# Varying a nanobody against a PadR-like regulator

The target was a PadR-like family transcriptional regulator from Bacillales: MKQIEQLTDSVFYIMAALSNPRHGYAVMALIEETTKGTVNIGPASMYTIIKKLLQQELIYLYDDSDSRRKTYLLTQKGREVLREDIERRKVMIQLAENGLKEEQE

The starting nanobody, numbered sequentially along its chain, was: QVKLEESGGGLVQAGGSLRLSCAASGSTFDIDYMGWFRQAPGKEREFVADISLDDGKTYYADSVKGRFTIYRDNYKNTVYLQMNSLKPEDTAVYYCNAIDEPELEFYWGQGTQVTVSS

The two are predicted to dock like this:
Amino acid sequence: MKQIEQLTDSVFYIMAALSNPRHGYAVMALIEETTKGTVNIGPASMYTIIKKLLQQELIYLYDDSDSRRKTYLLTQKGREVLREDIERRKVMIQLAENGLKEEQE
Amino acid sequence: QVKLEESGGGLVQAGGSLRLSCAASGSTFDIDYMGWFRQAPGKEREFVADISLDDGKTYYADSVKGRFTIYRDNYKNTVYLQMNSLKPEDTAVYYCNAIDEPELEFYWGQGTQVTVSS
Repeated sequence: MKQIEQLTDSVFYIMAALSNPRHGYAVMALIEETTKGTVNIGPASMYTIIKKLLQQELIYLYDDSDSRRKTYLLTQKGREVLREDIERRKVMIQLAENGLKEEQE
Repeated sequence: QVKLEESGGGLVQAGGSLRLSCAASGSTFDIDYMGWFRQAPGKEREFVADISLDDGKTYYADSVKGRFTIYRDNYKNTVYLQMNSLKPEDTAVYYCNAIDEPELEFYWGQGTQVTVSS
């Protein structure tokens, strides 16, 4: 099985935004707002990732009642993948914070 | 279903400007975003700029930010790419793309050549 154990930043942001049901426009807006404009994932990049996440069953169509506005949500598998990558990033952060604290003193 | 026609490419000296146009026709009611990609010989196609046809919000690749401007025609399914301060590195075939968000469909134009001489 090919495992997606290390998410790119863009995939991480998109999956994080889809921990709650959202349509694609809301995903892009949330990421921009949360990062104060330092991360801008455009439509082409975002929908390419959404398409791959659907194919990998990491997200699914949550609400398909409006033909013009599709809402997506993480599957249980997608939540597990995201949690694993969160733990990987926590280790990275801890290492960096410890190093910077030692340097300061 | 959707046809994209690019125009405005050509040969220009470094430091010059060009404006590319892309007109969408056919089943255009469902197009949510339009934009530009480019491909230099021997390189992968790369993102240049996107615009939301709903609210006009724009997105740019870092390599063109501040030099290129994407904008739309309020009355037509047409987008433009104003390219200023052109560099030889901008030489590529520029492709228009459009996205039908509900169907996750990407449409591509035939491309227009931009050549920037030093």

All structures and outcomes here were predicted by computer, and none was measured.

## 1. Position 33

The first variant changed Y to L at position 33 in CDR1, where the tyrosine lay against target M28, P43 and Y47. Predicted binding was greatly reduced, and no reliable pose emerged. Leucine probably could not replace the broad aromatic face.

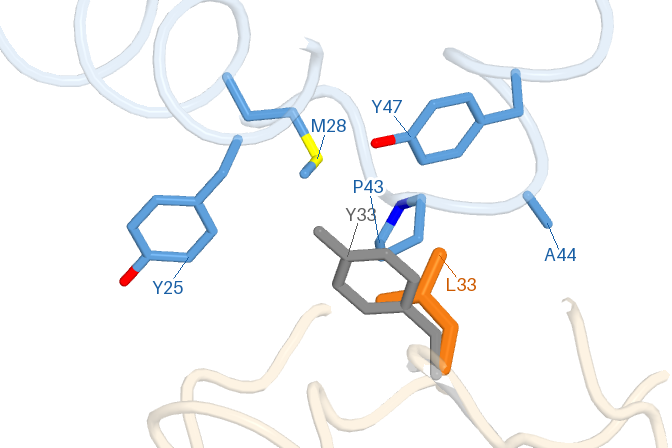
Y to L at position 33, overlaid on the earlier pose near target M28, P43 and Y47, with the old side chain gray, the new one orange and target residues blue. In every panel, a dashed line is a polar contact in that particular model; the description keeps to bonds found in a majority of the models.

## 2. Positions 29, 33 and 55

This variant combined F to S at position 29, Y to L at position 33 and D to A at position 55. Binder F29 had grazed target R68, Y33 had covered target M28, P43 and Y47, and D55 in CDR2 had hydrogen-bonded to target Y25.

It came out behind in the prediction, though less so than the leucine alone. Its placement was too uncertain to explain the difference.

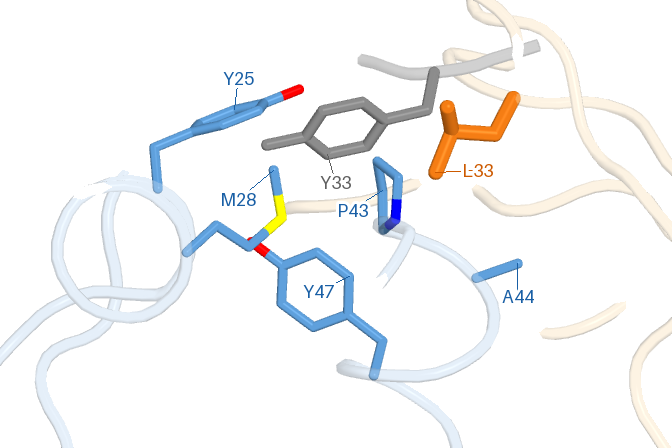
Y to L at position 33, with target Y25, M28, P43 and Y47.

## 3. Position 99

In CDR3, the change was I to Y at position 99. The isoleucine had rested on target P43 and A44. The calculation favored this variant, which became the baseline.

The new ring packed against target Y47, while binder Y33 and D50 settled onto target A44. Aromatic packing plausibly outweighed the losses, which included binder D32's salt bridge to target R68 and binder D55's hydrogen bond to target Y25.

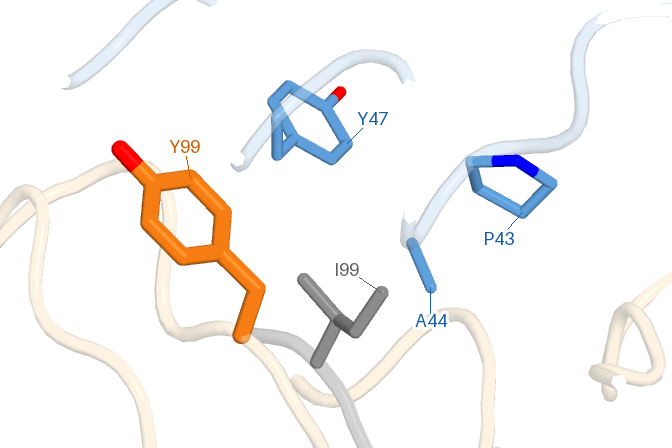
I to Y at position 99, with target P43, A44 and Y47.

## 4. Positions 29, 50 and 59

Next came F to H at position 29, D to N at position 50 and Y to K at position 59. Binder F29 had leaned on target R68. In CDR2, D50 had touched target P43 and hydrogen-bonded to the A44 backbone, while Y59 lay along target N40 to P43.

The variant was expected to be a much weaker binder and had no dependable pose. Disturbing CDR2's fit around target P43 may have contributed, but the changes could not be separated.

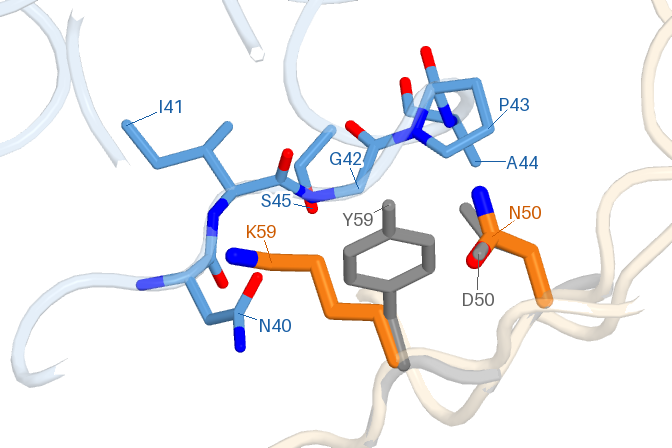
Y to K at position 59 and D to N at position 50, overlaid on the earlier pose near target N40 to S45.

## 5. Positions 33, 50 and 59

The changes were Y to I at position 33, D to R at position 50 and Y to I at position 59. All the old residues had touched target P43, and Y33 and D50 also met target A44.

Predicted binding fell sharply, with no convincing placement. Removing both rings while reversing a charge probably spoiled the fit around this compact patch.

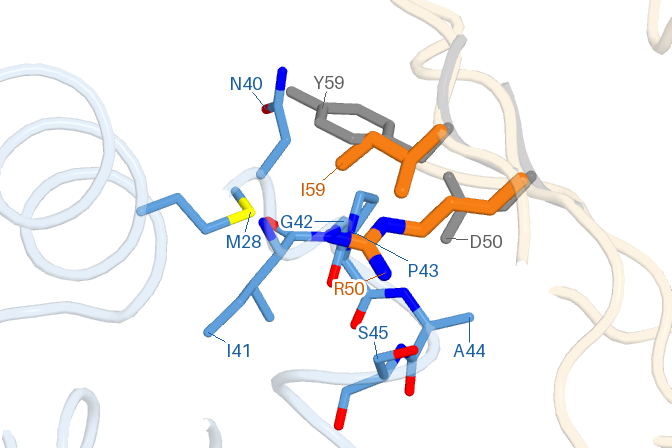
D to R at position 50 and Y to I at position 59, overlaid on the earlier pose near target M28 and N40 to S45.

## 6. Position 101

This variant changed E to S at position 101 in CDR3. The glutamate had hydrogen-bonded to target Y47 and Y72 and packed against target K70. The change was expected to reduce affinity.

Serine only brushed target Y47, S67 and K70, and was probably too short to bridge the tyrosines. A new hydrogen bond from binder D32 to target Y47 did not make up for it.

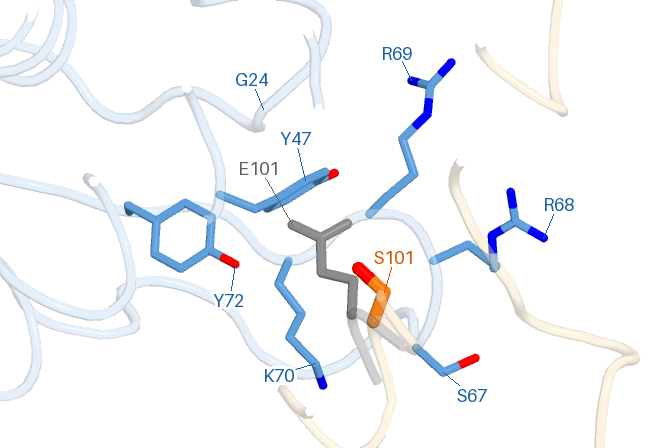
E to S at position 101, with target Y47, K70 and Y72.

## 7. Positions 97 and 104

N to S at position 97 was paired with L to G at position 104, both in CDR3. The asparagine had skimmed target A44, and the leucine's backbone had hydrogen-bonded to target K51.

The calculation strongly disfavored the pair, leaving the pose unresolved. Glycine can make the same backbone bond, so a loss of loop shape is one possible cause.

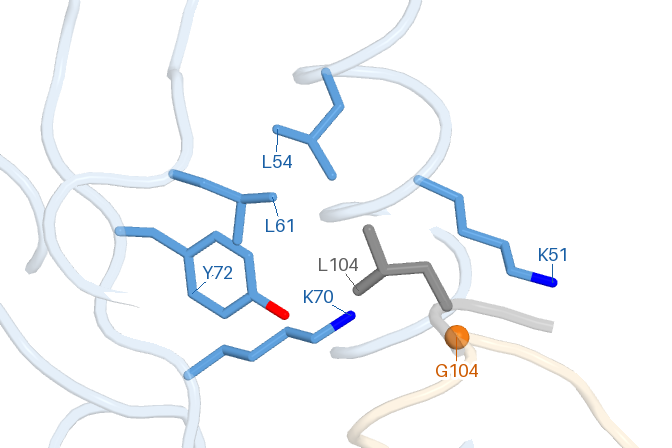
L to G at position 104, with target K51, L61 and Y72.

## 8. Position 59

Here the only change was Y to R at position 59, whose ring had covered target N40 to P43. The variant came out far behind in the prediction, without a trustworthy pose.

This stretch of glycine, proline and exposed backbone likely suits a flat ring better than a flexible, charged chain. That would also fit the earlier lysine and isoleucine variants.

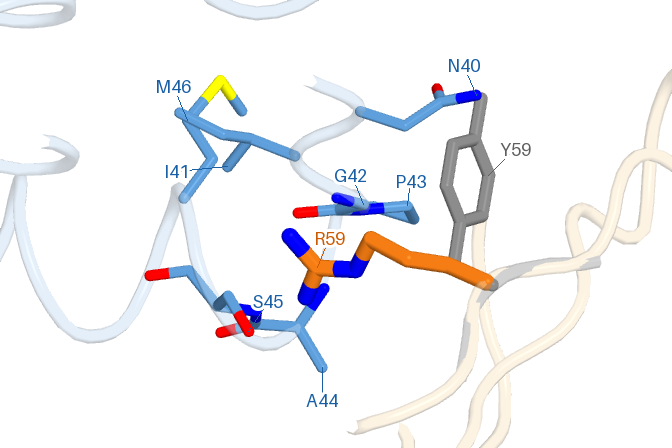
Y to R at position 59, overlaid on the earlier pose near target N40 to M46.

## 9. Position 29

F to S at position 29 was now tested alone, removing a CDR1 ring that packed on target R68. Predicted binding was greatly reduced, and the nanobody could not be placed reliably. In this baseline, the ring may have steadied CDR1 against the arginine.

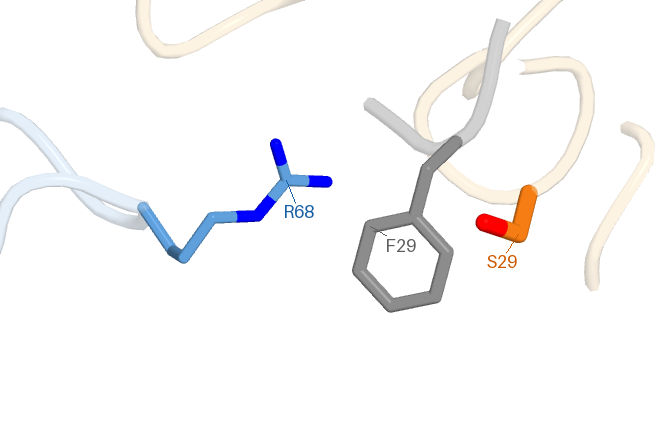
F to S at position 29, with target R68.

## 10. Positions 29 and 99

F to S at position 29 was joined by Y to I at position 99, replacing rings that touched target R68 and Y47, respectively. The variant was expected to be a weaker binder.

Binder S29 made no lasting contact, I99 returned to target P43 and A44, and binder Y33, F47 and D50 lost their packing on target A44. The contacts did not explain why this setback was milder than with serine alone.

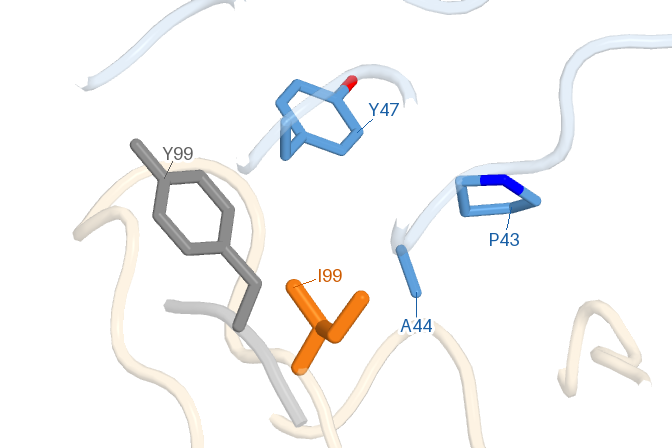
Y to I at position 99, with target P43, A44 and Y47.

## 11. Positions 30 and 102

This variant carried D to R at position 30 in CDR1 and P to G at position 102 in CDR3. The aspartate had formed a salt bridge with target R68, and the proline had grazed target R68 and K70. Predicted binding was improved, and both changes entered the baseline.

The new residues touched the target only lightly. However, binder F29's backbone gained a hydrogen bond to target R68, and binder E101 packed against target R69 and Y72. The binder's loops may have seated better, though neither change could be credited alone.

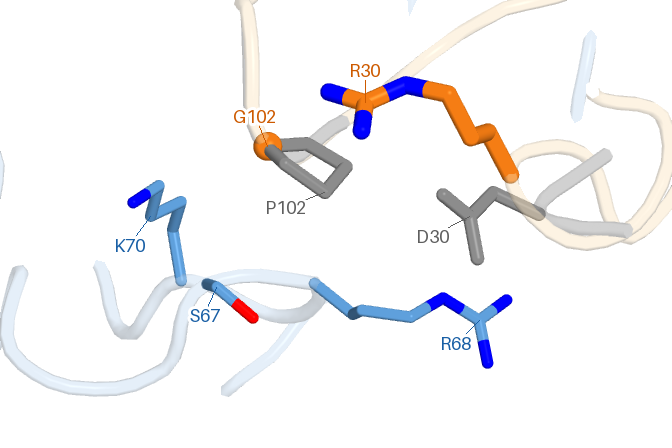
P to G at position 102 and D to R at position 30, with target S67, R68 and K70.

## 12. Position 33

The change was Y to V at position 33, where the ring now contacted target P43, A44 and Y47. It was expected to reduce affinity severely, and no credible pose remained. Like leucine and isoleucine, valine presumably offered too little surface to span this patch.

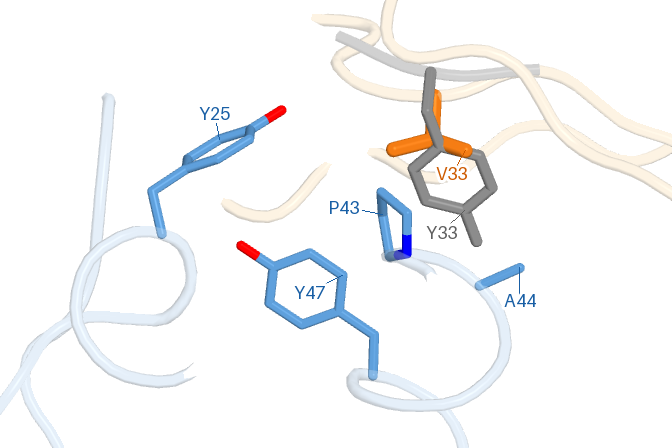
Y to V at position 33, overlaid on the earlier pose near target P43, A44 and Y47.

## 13. Position 55

D to N at position 55 neutralized a CDR2 residue that no longer had a stable target contact. Predicted binding was essentially unchanged, and the baseline kept its aspartate. Asparagine also stayed clear of the target, so the charge here probably mattered little.

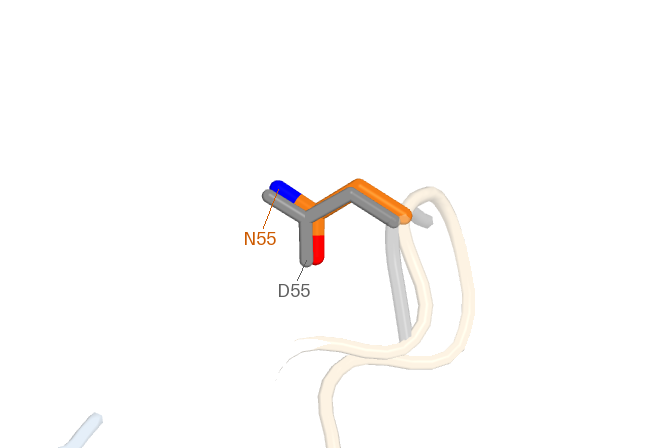
D to N at position 55, with no target residue near enough to draw.

## 14. Positions 29 and 99

F to S at position 29 and Y to I at position 99 were applied to the updated baseline. Binder F29 had been hydrogen-bonding to target R68 through its backbone, and Y99 had packed on target Y47. The calculation disfavored the pair.

Serine had no persistent contact, and isoleucine shifted to target P43 and A44. Binder Y33 lost target A44 and Y47, suggesting that the central packing had loosened, although binder L104 gained contact with target Y47 and K51.

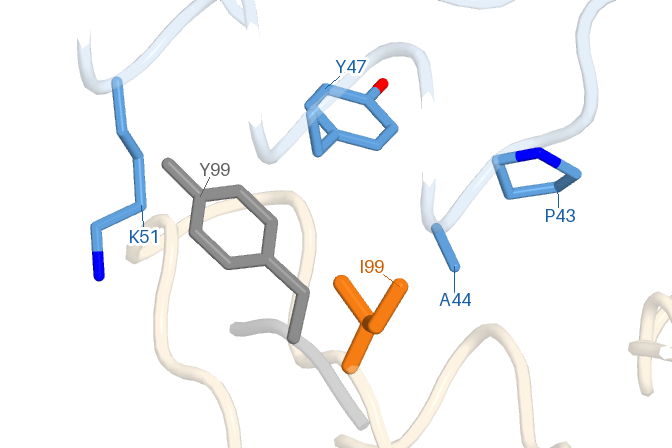
Y to I at position 99, with target P43, A44, Y47 and K51.

## 15. Positions 32 and 50

D to N at position 32 came with D to P at position 50. Binder D32 had rested against target Y25, while D50 had packed on target P43 and A44 and bonded to the A44 backbone.

A much weaker binder was predicted, with no settled pose. Proline's side chain cannot accept that hydrogen bond and may have distorted the binder's strand, though its effect was not isolated.

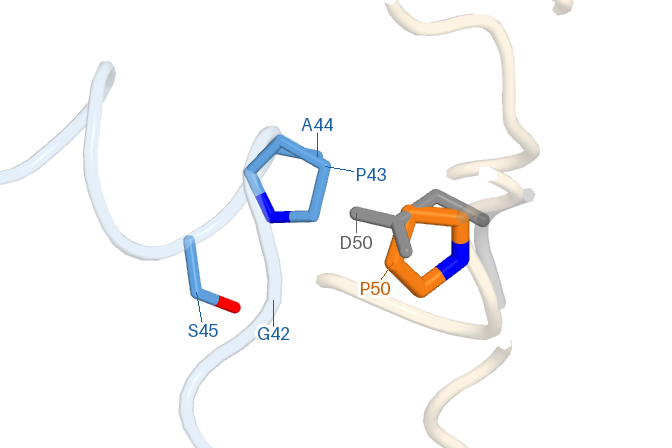
D to P at position 50, overlaid on the earlier pose near target G42 to S45.

## 16. Positions 50 and 106

The changes were D to K at position 50 and F to Y at position 106 in CDR3. The aspartate had bonded to the target A44 backbone, and the phenylalanine had packed on target Y47, T48 and K51.

This variant finished far behind in the prediction, its placement uncertain. Lysine seemed the likelier cause, being long and unable to accept a hydrogen bond, but the added hydroxyl could also have interfered.

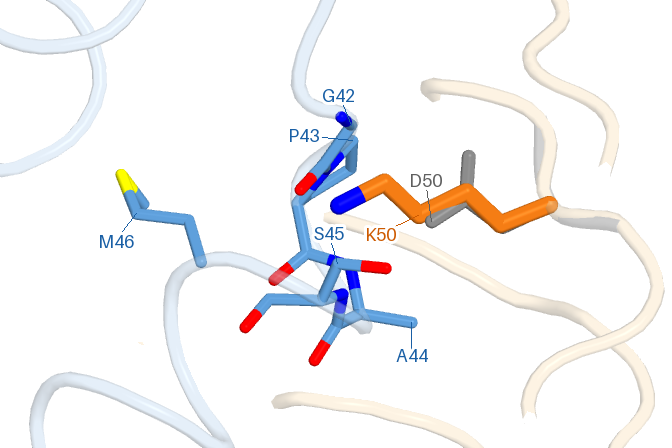
D to K at position 50, overlaid on the earlier pose near target G42 to M46.

## 17. Positions 29, 50 and 101

This variant combined F to M at position 29, D to N at position 50 and E to S at position 101. The old residues had hydrogen-bonded to target R68, to target A44, and to target Y47 and Y72, respectively.

Predicted binding dropped steeply, and no reliable pose was found. Serine at 101 had already been disfavored alone, and disturbing other anchors probably compounded the loss.

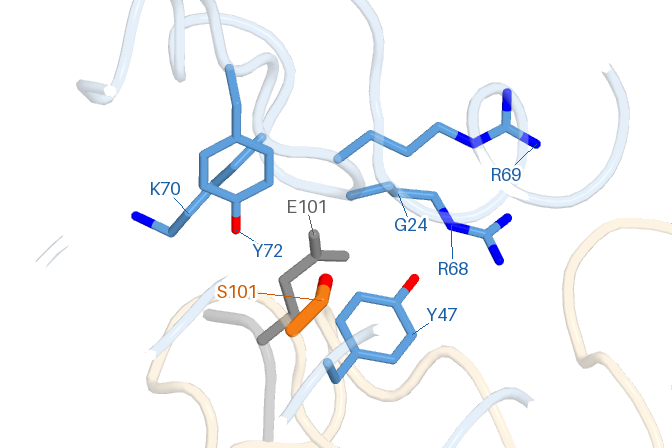
E to S at position 101, with target Y47, K70 and Y72.

## 18. Positions 28, 29 and 52

T to I at position 28 and F to S at position 29, both in CDR1, accompanied S to I at position 52 in CDR2. Binder T28 had no regular contact, F29's backbone had bonded to target R68, and S52 had brushed target Y25. The combination was expected to enhance affinity and became the baseline.

Binder I52 packed on target P43, I28 stayed out of contact, and S29 kept the backbone bond. Binder R30 bonded to the target S67 backbone, while binder Y59 and Y99 reached target M28 and K51, respectively. Extra nonpolar packing on the proline was a plausible but unisolated cause. Serine at 29 was apparently tolerable in this setting.

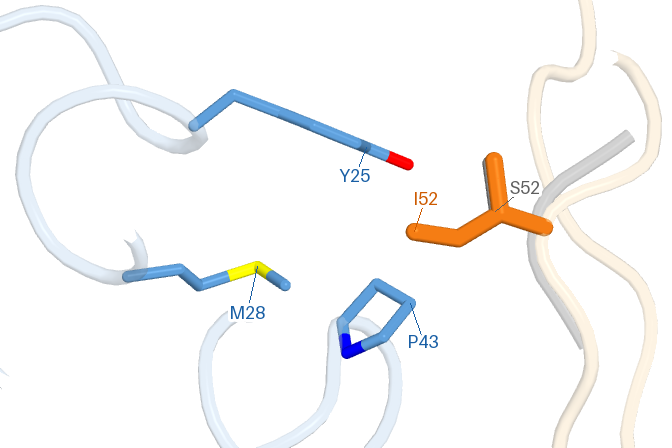
S to I at position 52, with target Y25, M28 and P43.

## 19. Positions 99 and 102

Y to I at position 99 was paired with G to A at position 102. The tyrosine had packed on target Y47 and K51, and the glycine's backbone had hydrogen-bonded to target R68 and K70. The variant came out behind in the prediction.

Isoleucine packed on target A44 instead, and alanine merely grazed target K70. Binder R30 also lost its bond to target S67. Both the missing ring and a less pliable backbone may have contributed.

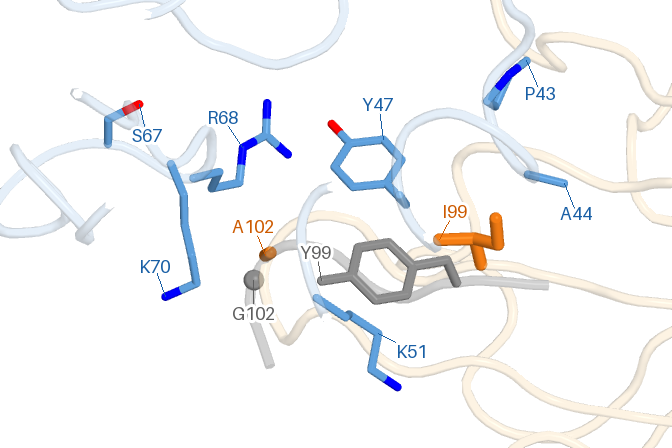
Y to I at position 99 and G to A at position 102, with target A44, Y47, K51, R68 and K70.

## What this target wants from a binder

The best design was variant 18, with a confidently modelled interface and much better predicted binding than the start: QVKLEESGGGLVQAGGSLRLSCAASGSISRIDYMGWFRQAPGKEREFVADIILDDGKTYYADSVKGRFTIYRDNYKNTVYLQMNSLKPEDTAVYYCNAYDEGELEFYWGQGTQVTVSS

It carried I28, S29, R30, I52, Y99 and G102 as its changes.

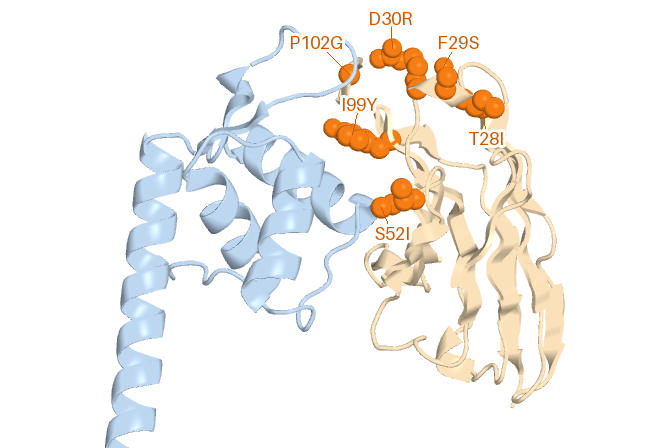
The final complex, with the target pale blue, the binder pale orange and the changed side chains as orange spheres.

The predictions favored aromatic cover over the target's N40 to K51 region. Single changes supported tyrosine at binder position 33 against target P43 and A44, at 59 along target N40 to P43, and at 99 against target Y47. Nonpolar I52 and F106 added packing, though neither was tested alone.

Among polar contacts, the calculation favored binder E101, long enough to reach target Y47 and Y72. Binder D50 accepted a hydrogen bond from the target A44 backbone, and every variant replacing it fared far worse, always alongside other changes. Binder K57 paired with target E32 but was never varied.

The target's S67 to K70 loop was held largely by hydrogen bonds involving backbone atoms, through binder S29, R30 and G102. The preferred residue at 29 depended on its surroundings, and the starting salt bridges to target R68 were dispensable.

The predictions argued against aliphatic or positively charged replacements for the central tyrosines, against shortening binder E101 and, less directly, against replacing binder D50.